The binder covers a stretch of β-sheet on its target, together with the neighbouring loops and the faces of nearby helices. This surface mixes hydrophobic side chains with histidines and acidic residues. The target is an IrrE N-terminal-like domain-containing protein from Erysipelotrichaceae, possibly just one domain of it, and the binder is a 64-residue miniprotein.

Target sequence: MGFEDFCRQNNICVTRCCLPKTTKGLCYLLEDTYYVLLNWNYSIEVNKQSLKHELIHILKNHFNTDISSEDDCEKEVDMIMPYADQYLQDYGINME

Starting binder sequence: DARYLPLEVPGMRSFAEKAIAKSEDAKQDALHIMTVIYNIAREKGSSQKYIDKFLSIVKLLENN

Backbone model:
């Protein structure tokens, strides 16, 4: 399944926009749509890593859990990031 | 290092309040972020209650 088709099926809206330099990207859930904002002040390569990071949050359901710790969620994503491409591919997501 | 945040809509006011308490730089970053979120909600035609919520948070950041 291609990336665009995955986003369409899962109501994921990806936008590159101007954000503070302290923020590479952010994601929020509003009315069943995941908004993924990527900071255009960073390179395309950084934006690709940011996108993978936010997609893993979505796949791990970090917006709909009673897990209270942001730190625990970030640790979980950090553990996955070294093999993010394989992880996403196992969900049928091709970032290439 | 820049942060990646899953930002929950019910927690956006708390996010703004924490930024106000932390520093002027944190407040300005939060104001920038919330302004972008507000503008996207308007452009995408989100429900008025969320547009109003986001605008109220922007005003909170501008006024404190």
């Amino acid at each position: 399944m291609g990336f665009e088709d995955f986003c369409r099926q899962n109501n994921i809206c990806v936008t590159r926009c101007c954000l503070p330099k302290t923020t590479k990207g952010l994601c929020y859930l509003l009315e069943d749509t995941y908004y993924v904002l990527l900071n255009w002040n960073y390179s395309i390569e950084v934006n690709k890593q940011s996108l993978k990071h936010e997609l893993i949050h979505i796949l791990k359901n970090h917006f709909n859990t009673d897990i209270s710790s942001e730190d625990d969620c970030e640790k979980e994503v950090d553990m996955i990031m070294p093999y993010a491409d394989q992880y996403l591919q196992d969900y049928g997501i091709n970032m290439e | 290092d820049a942060r990646y945040l899953p930002l929950e809509v019910p927690g956006m006011r708390s996010f703004a309040e924490k930024a106000i308490a932390k520093s002027e730089d944190a407040k300005q970053d939060a104001l920038h972020i919330m302004t972008v979120i507000y503008n996207i909600a308007r452009e995408k035609g989100s429900s008025q209650k969320y547009i109003d919520k986001f605008l109220s948070i922007v005003k909170l950041l501008e006024n404190n």

Every structure and outcome here is a computed prediction, with no experimental check. Substitutions are always in the binder, and each mutant is built on and compared with the baseline, the best design up to that point.

True or false: I37F strengthens predicted binding to the target. False; it is essentially unchanged. In the binder's second helix, I37 rests against target Y28, and phenylalanine also reaches target L26 and L37. The ring suits this hydrophobic patch, but the pose shifts and the binder's N-terminus loses its hold on target T22 and K24, which may offset any gain. The starting design remains the baseline.

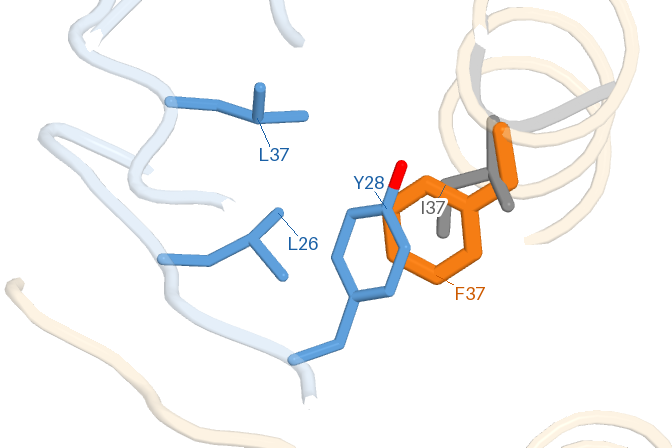
I37F is shown beside target L26, Y28 and L37, with the old side chain gray, the new one orange and target residues blue. Each close-up shows one of several predicted models, with close polar atoms joined by dashes; some don't hold up in repeat predictions, and the text doesn't count them.

Does the A2V mutant represent an improvement in predicted binding? No; it is neither better nor worse. In the binder's N-terminal loop, A2 lies against target T22 and K24, whereas valine sits by target S50, H53 and E54. Binder R3 also loses its backbone hydrogen bond to target T22. The loop seems to trade one resting place for another, and A2 stays.

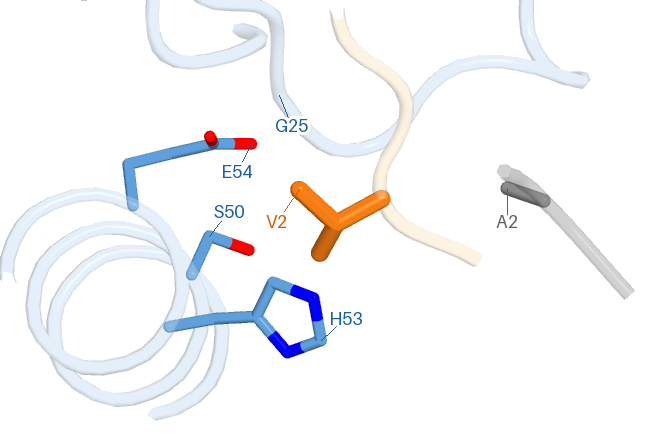
A2V is shown near target G25, S50, H53 and E54, with the old binder laid onto the new pose.

Is binding expected to get worse or better with L7Q? Better, most likely. In the binder's strand, L7 forms a backbone hydrogen bond with target C27, while glutamine only grazes target F63. The pose shifts, so that binder R3 now pairs with target C27 and binder Y4 meets target H57 and H62. The gain may come from this realignment, since glutamine's own contacts do not explain it. L7Q becomes the baseline.

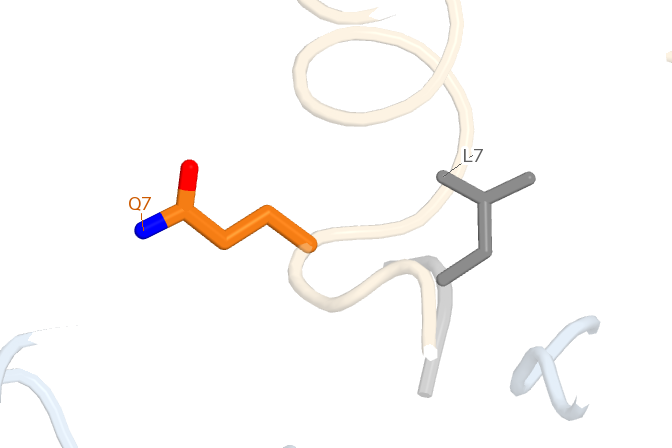
L7Q is shown with the old binder laid onto the new pose and no target residue close enough to draw.

In terms of predicted binding, is P6F an improvement or a regression? Neither; it performs on par with the baseline. The strand's P6 touches target E70. Phenylalanine, which has the backbone NH that proline lacks, instead pairs with target C27 and leans on target Y28. However, binder R3 loses its bond to target C27, and binder Y4 leaves target H57 and H62. This looks like an even exchange, and it is not kept.

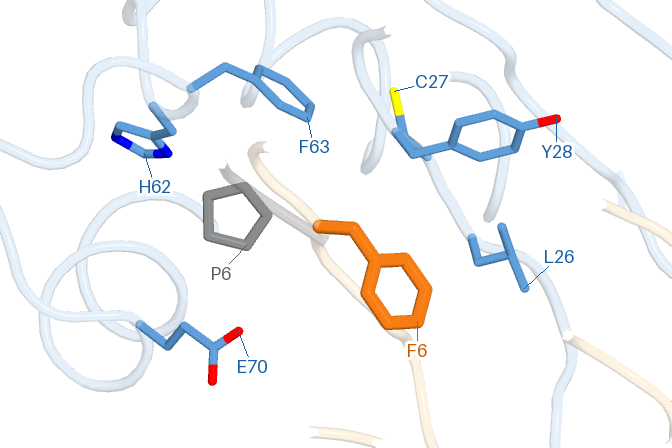
P6F is shown with target L26, C27, Y28, H62, F63 and E70.

True or false: A2K+Q7N+E8D+I40R strengthens predicted binding. False; it gets weaker. Binder position 2 gives up target H53, and N7 finds target L29. Binder E8 lies against target L29 and L30 and hydrogen-bonds to the backbone of target E31, but the shorter aspartate holds no lasting contact. In the second helix, R40 trades target Y35 for a hydrogen bond to target T15. Losing the position 8 contacts may contribute, but no substitution can be blamed alone. The baseline stands.

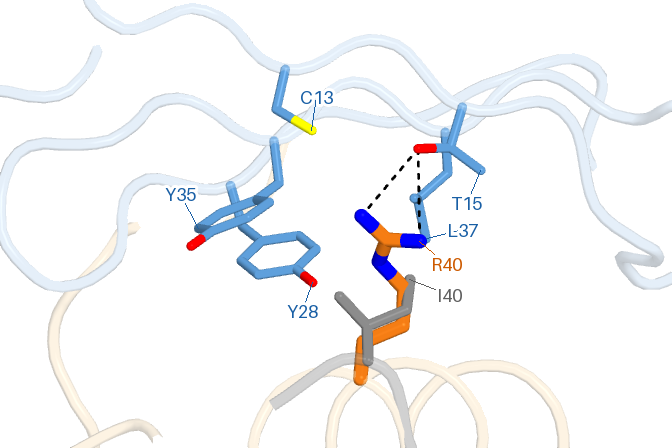
I40R is shown with target C13, T15, Y28, Y35 and L37.

Does A2I+E8R+S46A+K53Y represent an improvement in predicted binding? No; it comes out level. Binder R8 leaves the target's L29 to E31 stretch and hydrogen-bonds to the backbone of target H62 and S68, a natural role for a long side chain rich in hydrogen-bond donors. Binder position 2 moves from target H53 to K24, while positions 46 and 53 have little or no contact either way. The changes may cancel out, and none is carried forward.

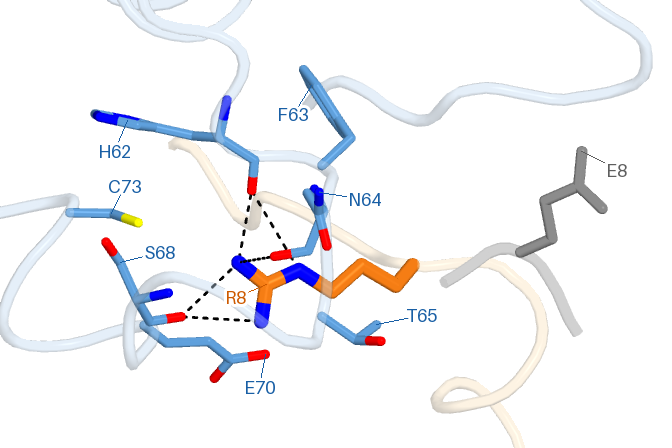
E8R is shown near target H62, F63, T65, S68 and E70.

With L5F, is binding predicted to get worse or better? Most likely neither. Leucine and phenylalanine in this strand position both make a backbone hydrogen bond with target C27, and the side chain simply changes partners, from target L26 to Y28. Either hydrophobic residue appears adequate along the sheet, so L5 stays.

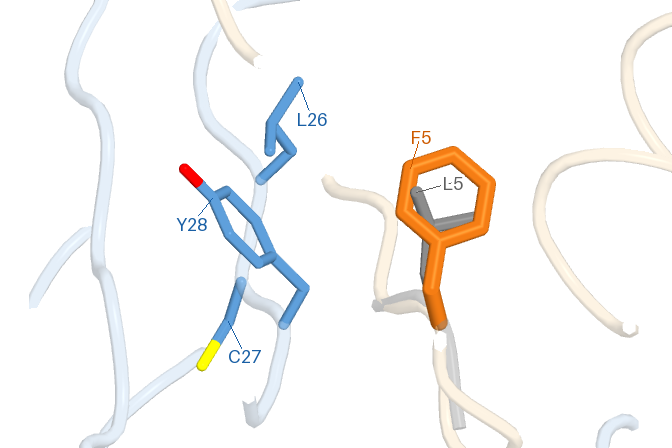
L5F is shown with target L26, C27 and Y28.

For predicted binding, is I40V an improvement or a regression over the baseline? Neither; the two are on par. From the binder's second helix, I40 touches target Y35 and L37. Valine, one carbon smaller, keeps only Y35, which suggests that the L37 contact contributes little here. The baseline keeps I40.

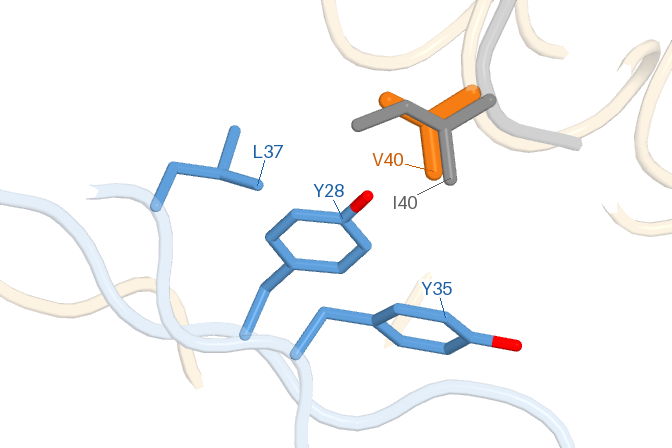
I40V is shown with target Y28, Y35 and L37.

True or false: D1H strengthens modelled binding. False; it is about the same. The binder's first residue, D1, forms a salt bridge with target K24, whereas histidine merely brushes the target's T22 to G25 loop. A charge pair at a chain end is often mobile and exposed to water, which may be why losing it costs so little. D1 stays.

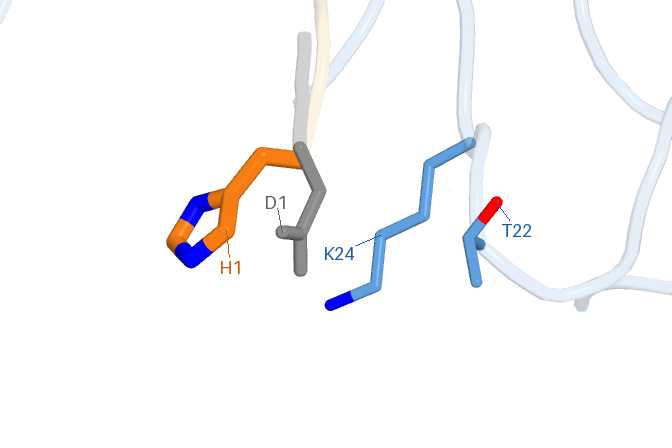
D1H is shown with target T22 and K24.

Does L5A represent an improvement in predicted binding? No, and it is no worse either. Binder L5 rests on target L26 and pairs with target C27, while alanine only skims target C27 and Y28. Binder I33 picks up target L26 and perhaps compensates, though the contacts do not fully explain why so much can be lost without penalty. The baseline is unchanged.

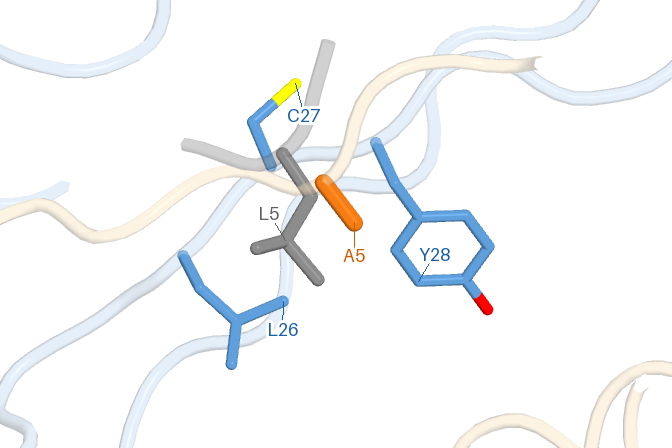
L5A is shown with target L26, C27 and Y28.

Is binding expected to get worse or better with D1S+E8R+H32F+S47K? Most likely neither. Binder S1 lacks the salt bridge to target K24, and R8 moves over to target F63. In the second helix, F32 covers target C18, L19 and P20 as histidine does, but its ring cannot hydrogen-bond to the C18 backbone. Binder K47 still bonds to target E31, through its own backbone. The retained packing may be enough to hold the result level, and the mutant is set aside.

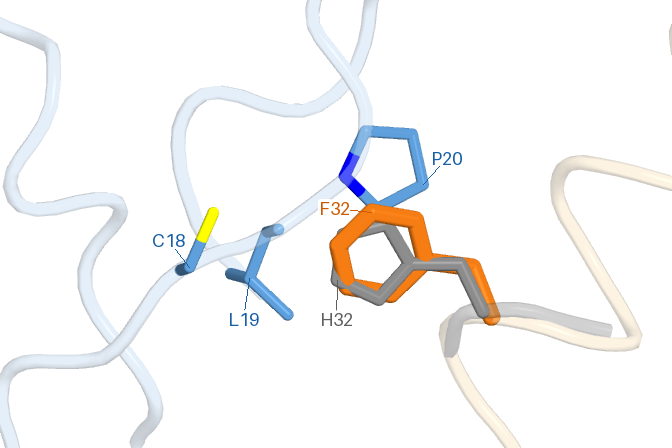
H32F is shown with target C18, L19 and P20.

In terms of predicted binding, is R3H an improvement or a regression? Neither; it matches the baseline. In the N-terminal loop, histidine keeps the backbone hydrogen bonds that arginine makes with target G25 and C27, losing only the one to target E54. In this pose, position 3 seems to work mainly through its main chain, which either residue can supply. R3 is retained.

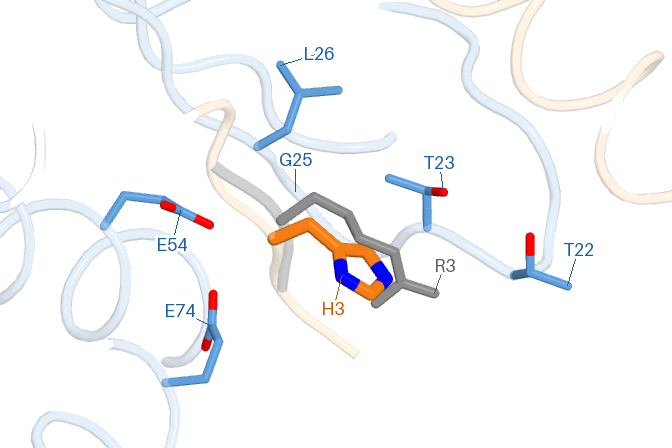
R3H is shown near target T22, T23, G25, L26, E54 and E74.

True or false: A2G strengthens predicted binding. False; it hardly changes. The methyl group of binder A2 touches target H53, and glycine, with no side chain, just brushes target G25. As valine also makes little difference here, this loop position appears undemanding. A2 stays.

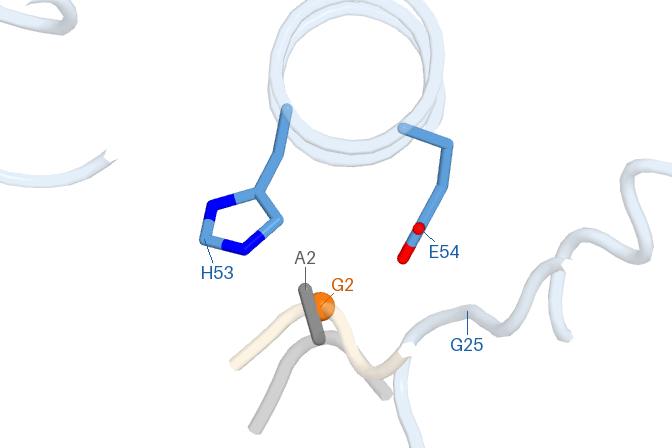
A2G is shown with target G25, H53 and E54.

Does P6F+Q7L+E8R+I40R represent an improvement in predicted binding? Yes, an improvement. The pose shifts, and where binder P6 touches only target E70, F6 nestles among target H57, H62, F63, E70, C73 and E74, a pocket whose rings suit an aromatic partner. The restored L7 lies on target L26 and pairs with target C27. Binder R8 leaves target L29 to E31 to hydrogen-bond with the backbone of target H62 and S68, and R40 bonds to target T15.

P6F alone brings no predicted gain and leaves its ring at target Y28, so the other substitutions may help to place it in the pocket. The credit belongs to the combination, which becomes the baseline.

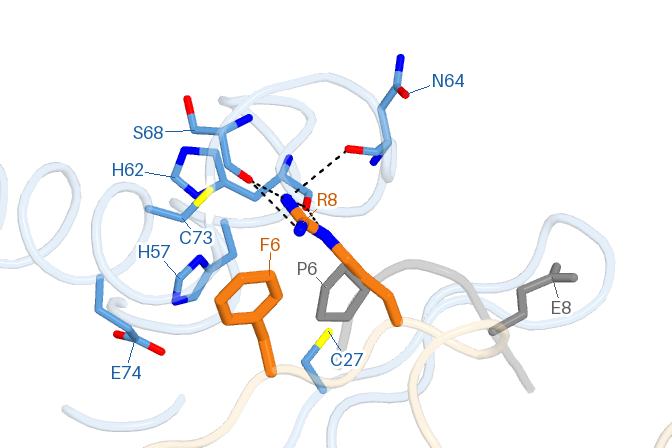
E8R and P6F are shown near target C27, H57, H62, S68, C73 and E74, with the old binder laid onto the new pose.

With L7M, is binding predicted to get worse or better? Most likely neither. In the binder's strand, methionine preserves both the contact with target L26 and the backbone hydrogen bond with target C27. A flexible hydrophobic side chain of similar size apparently does the same job as leucine, and L7 stays.

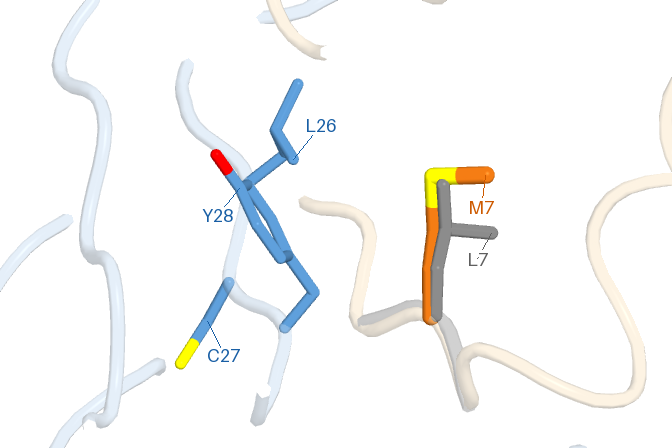
L7M is shown with target L26, C27 and Y28.

For predicted binding, is Y50F an improvement or a regression over the baseline? Neither; it performs on par. In the binder's third helix, both rings lie against target L30 and E31. Tyrosine's hydroxyl makes no hydrogen bond to the target, so the ring is probably what matters. Y50 is kept.

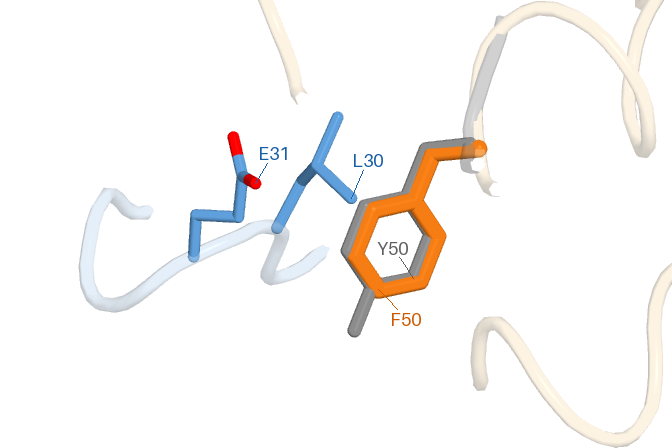
Y50F is shown with target L30 and E31.

True or false: Y4P strengthens predicted binding. True, it improves. Just before the binder's strand, Y4 touches target K24, S50 and H53, and proline keeps S50 and H53. Its neighbours gain contacts: binder R3 forms salt bridges with target E74 and D78, and the backbone of binder L5 hydrogen-bonds to target E54. Proline restricts the backbone and may hold the loop in a shape that favors these polar contacts. Y4P joins the baseline.

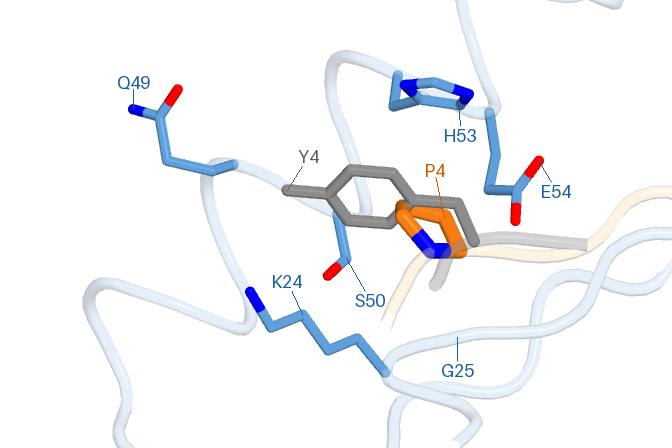
Y4P is shown near target K24, G25, S50, H53 and E54.

Does K44F represent an improvement in predicted binding? No; it is neither better nor worse. In the binder's second helix, lysine and phenylalanine both rest against target Y35. The hydrocarbon stretch of lysine may already provide what the ring would offer, so K44 stays.

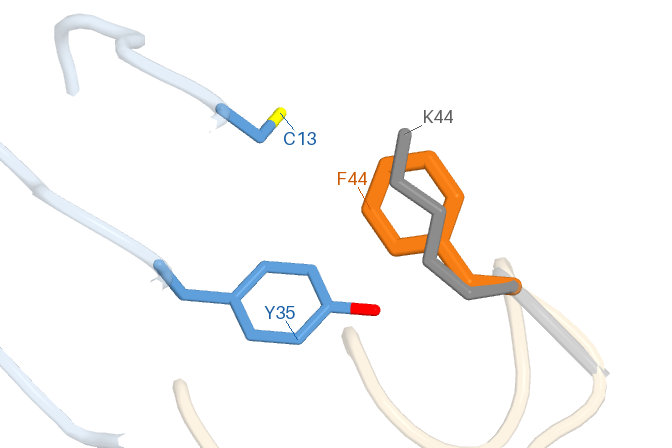
K44F is shown with target C13 and Y35.

Is binding expected to get worse or better with R40K? Most likely neither. In the second helix, binder R40 hydrogen-bonds to target T15 and touches target Y35 and L37, while lysine keeps only Y35. Together with the level result for I40V, this suggests that the T15 and L37 contacts are dispensable. R40 is retained.

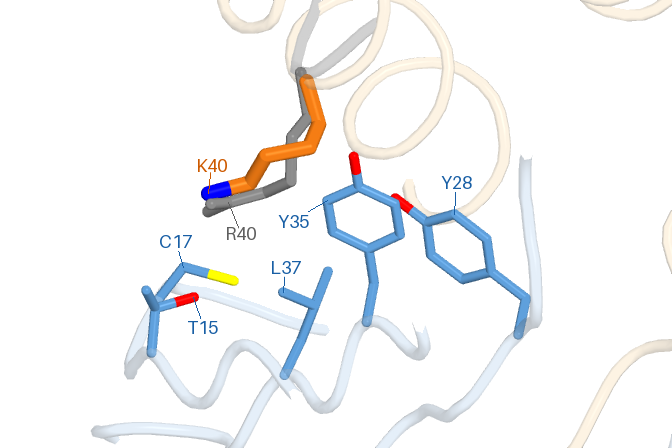
R40K is shown with target T15, C17, Y28, Y35 and L37.

The best design overall is the baseline reached with Y4P. It differs from the start by Y4P+P6F+E8R+I40R, position 7 having returned to leucine. It is predicted to bind far better than the starting design, and its interface is modelled with confidence.

Final binder sequence: DARPLFLRVPGMRSFAEKAIAKSEDAKQDALHIMTVIYNRAREKGSSQKYIDKFLSIVKLLENN

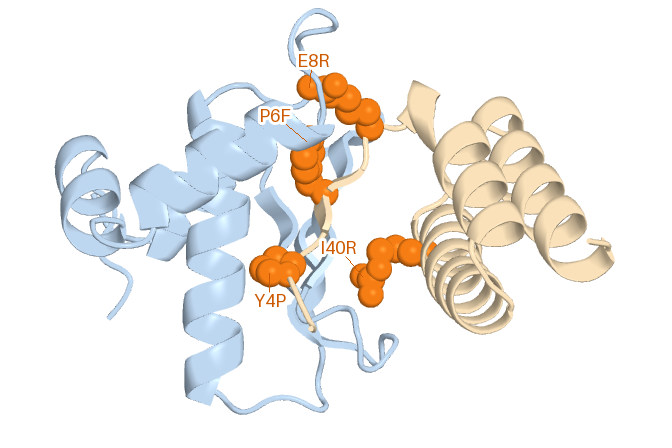
The whole final complex is shown with the target pale blue, the binder pale orange and the side chains that differ from the start as orange spheres.

The predictions favor a binder whose N-terminal strand runs along the edge of the target's sheet, with the backbones of binder positions 5 and 7 pairing with target G25 and C27. In this alignment, position 7 takes leucine or methionine against target L26, position 6 offers an aromatic ring to the pocket around target H57, H62 and F63, and arginine at position 8 reaches the backbone of target H62 and S68. These features arrive together, so they are best treated as a set. Proline at binder position 4 is favored in its own right, with arginine at position 3 facing the acidic target residues E74 and D78.

The binder's helices supply the rest of the modelled interface. Binder D29, H32 and I33 cover the loop around target P20, hydrophobic M12 and I37 meet target Y28, and rings at binder positions 50 and 54 lie on target L30. Binder positions 1, 2, 40 and 44 tolerate the single substitutions tried, and extra bulk at positions 37 and 44 brings no predicted gain. The combination to avoid is A2K+Q7N+E8D+I40R, which leaves position 8 without a partner, although its cause is not isolated. The predictions also argue against judging a side chain by its own contacts alone, because on this target a substitution can rearrange the whole N-terminal segment of the binder.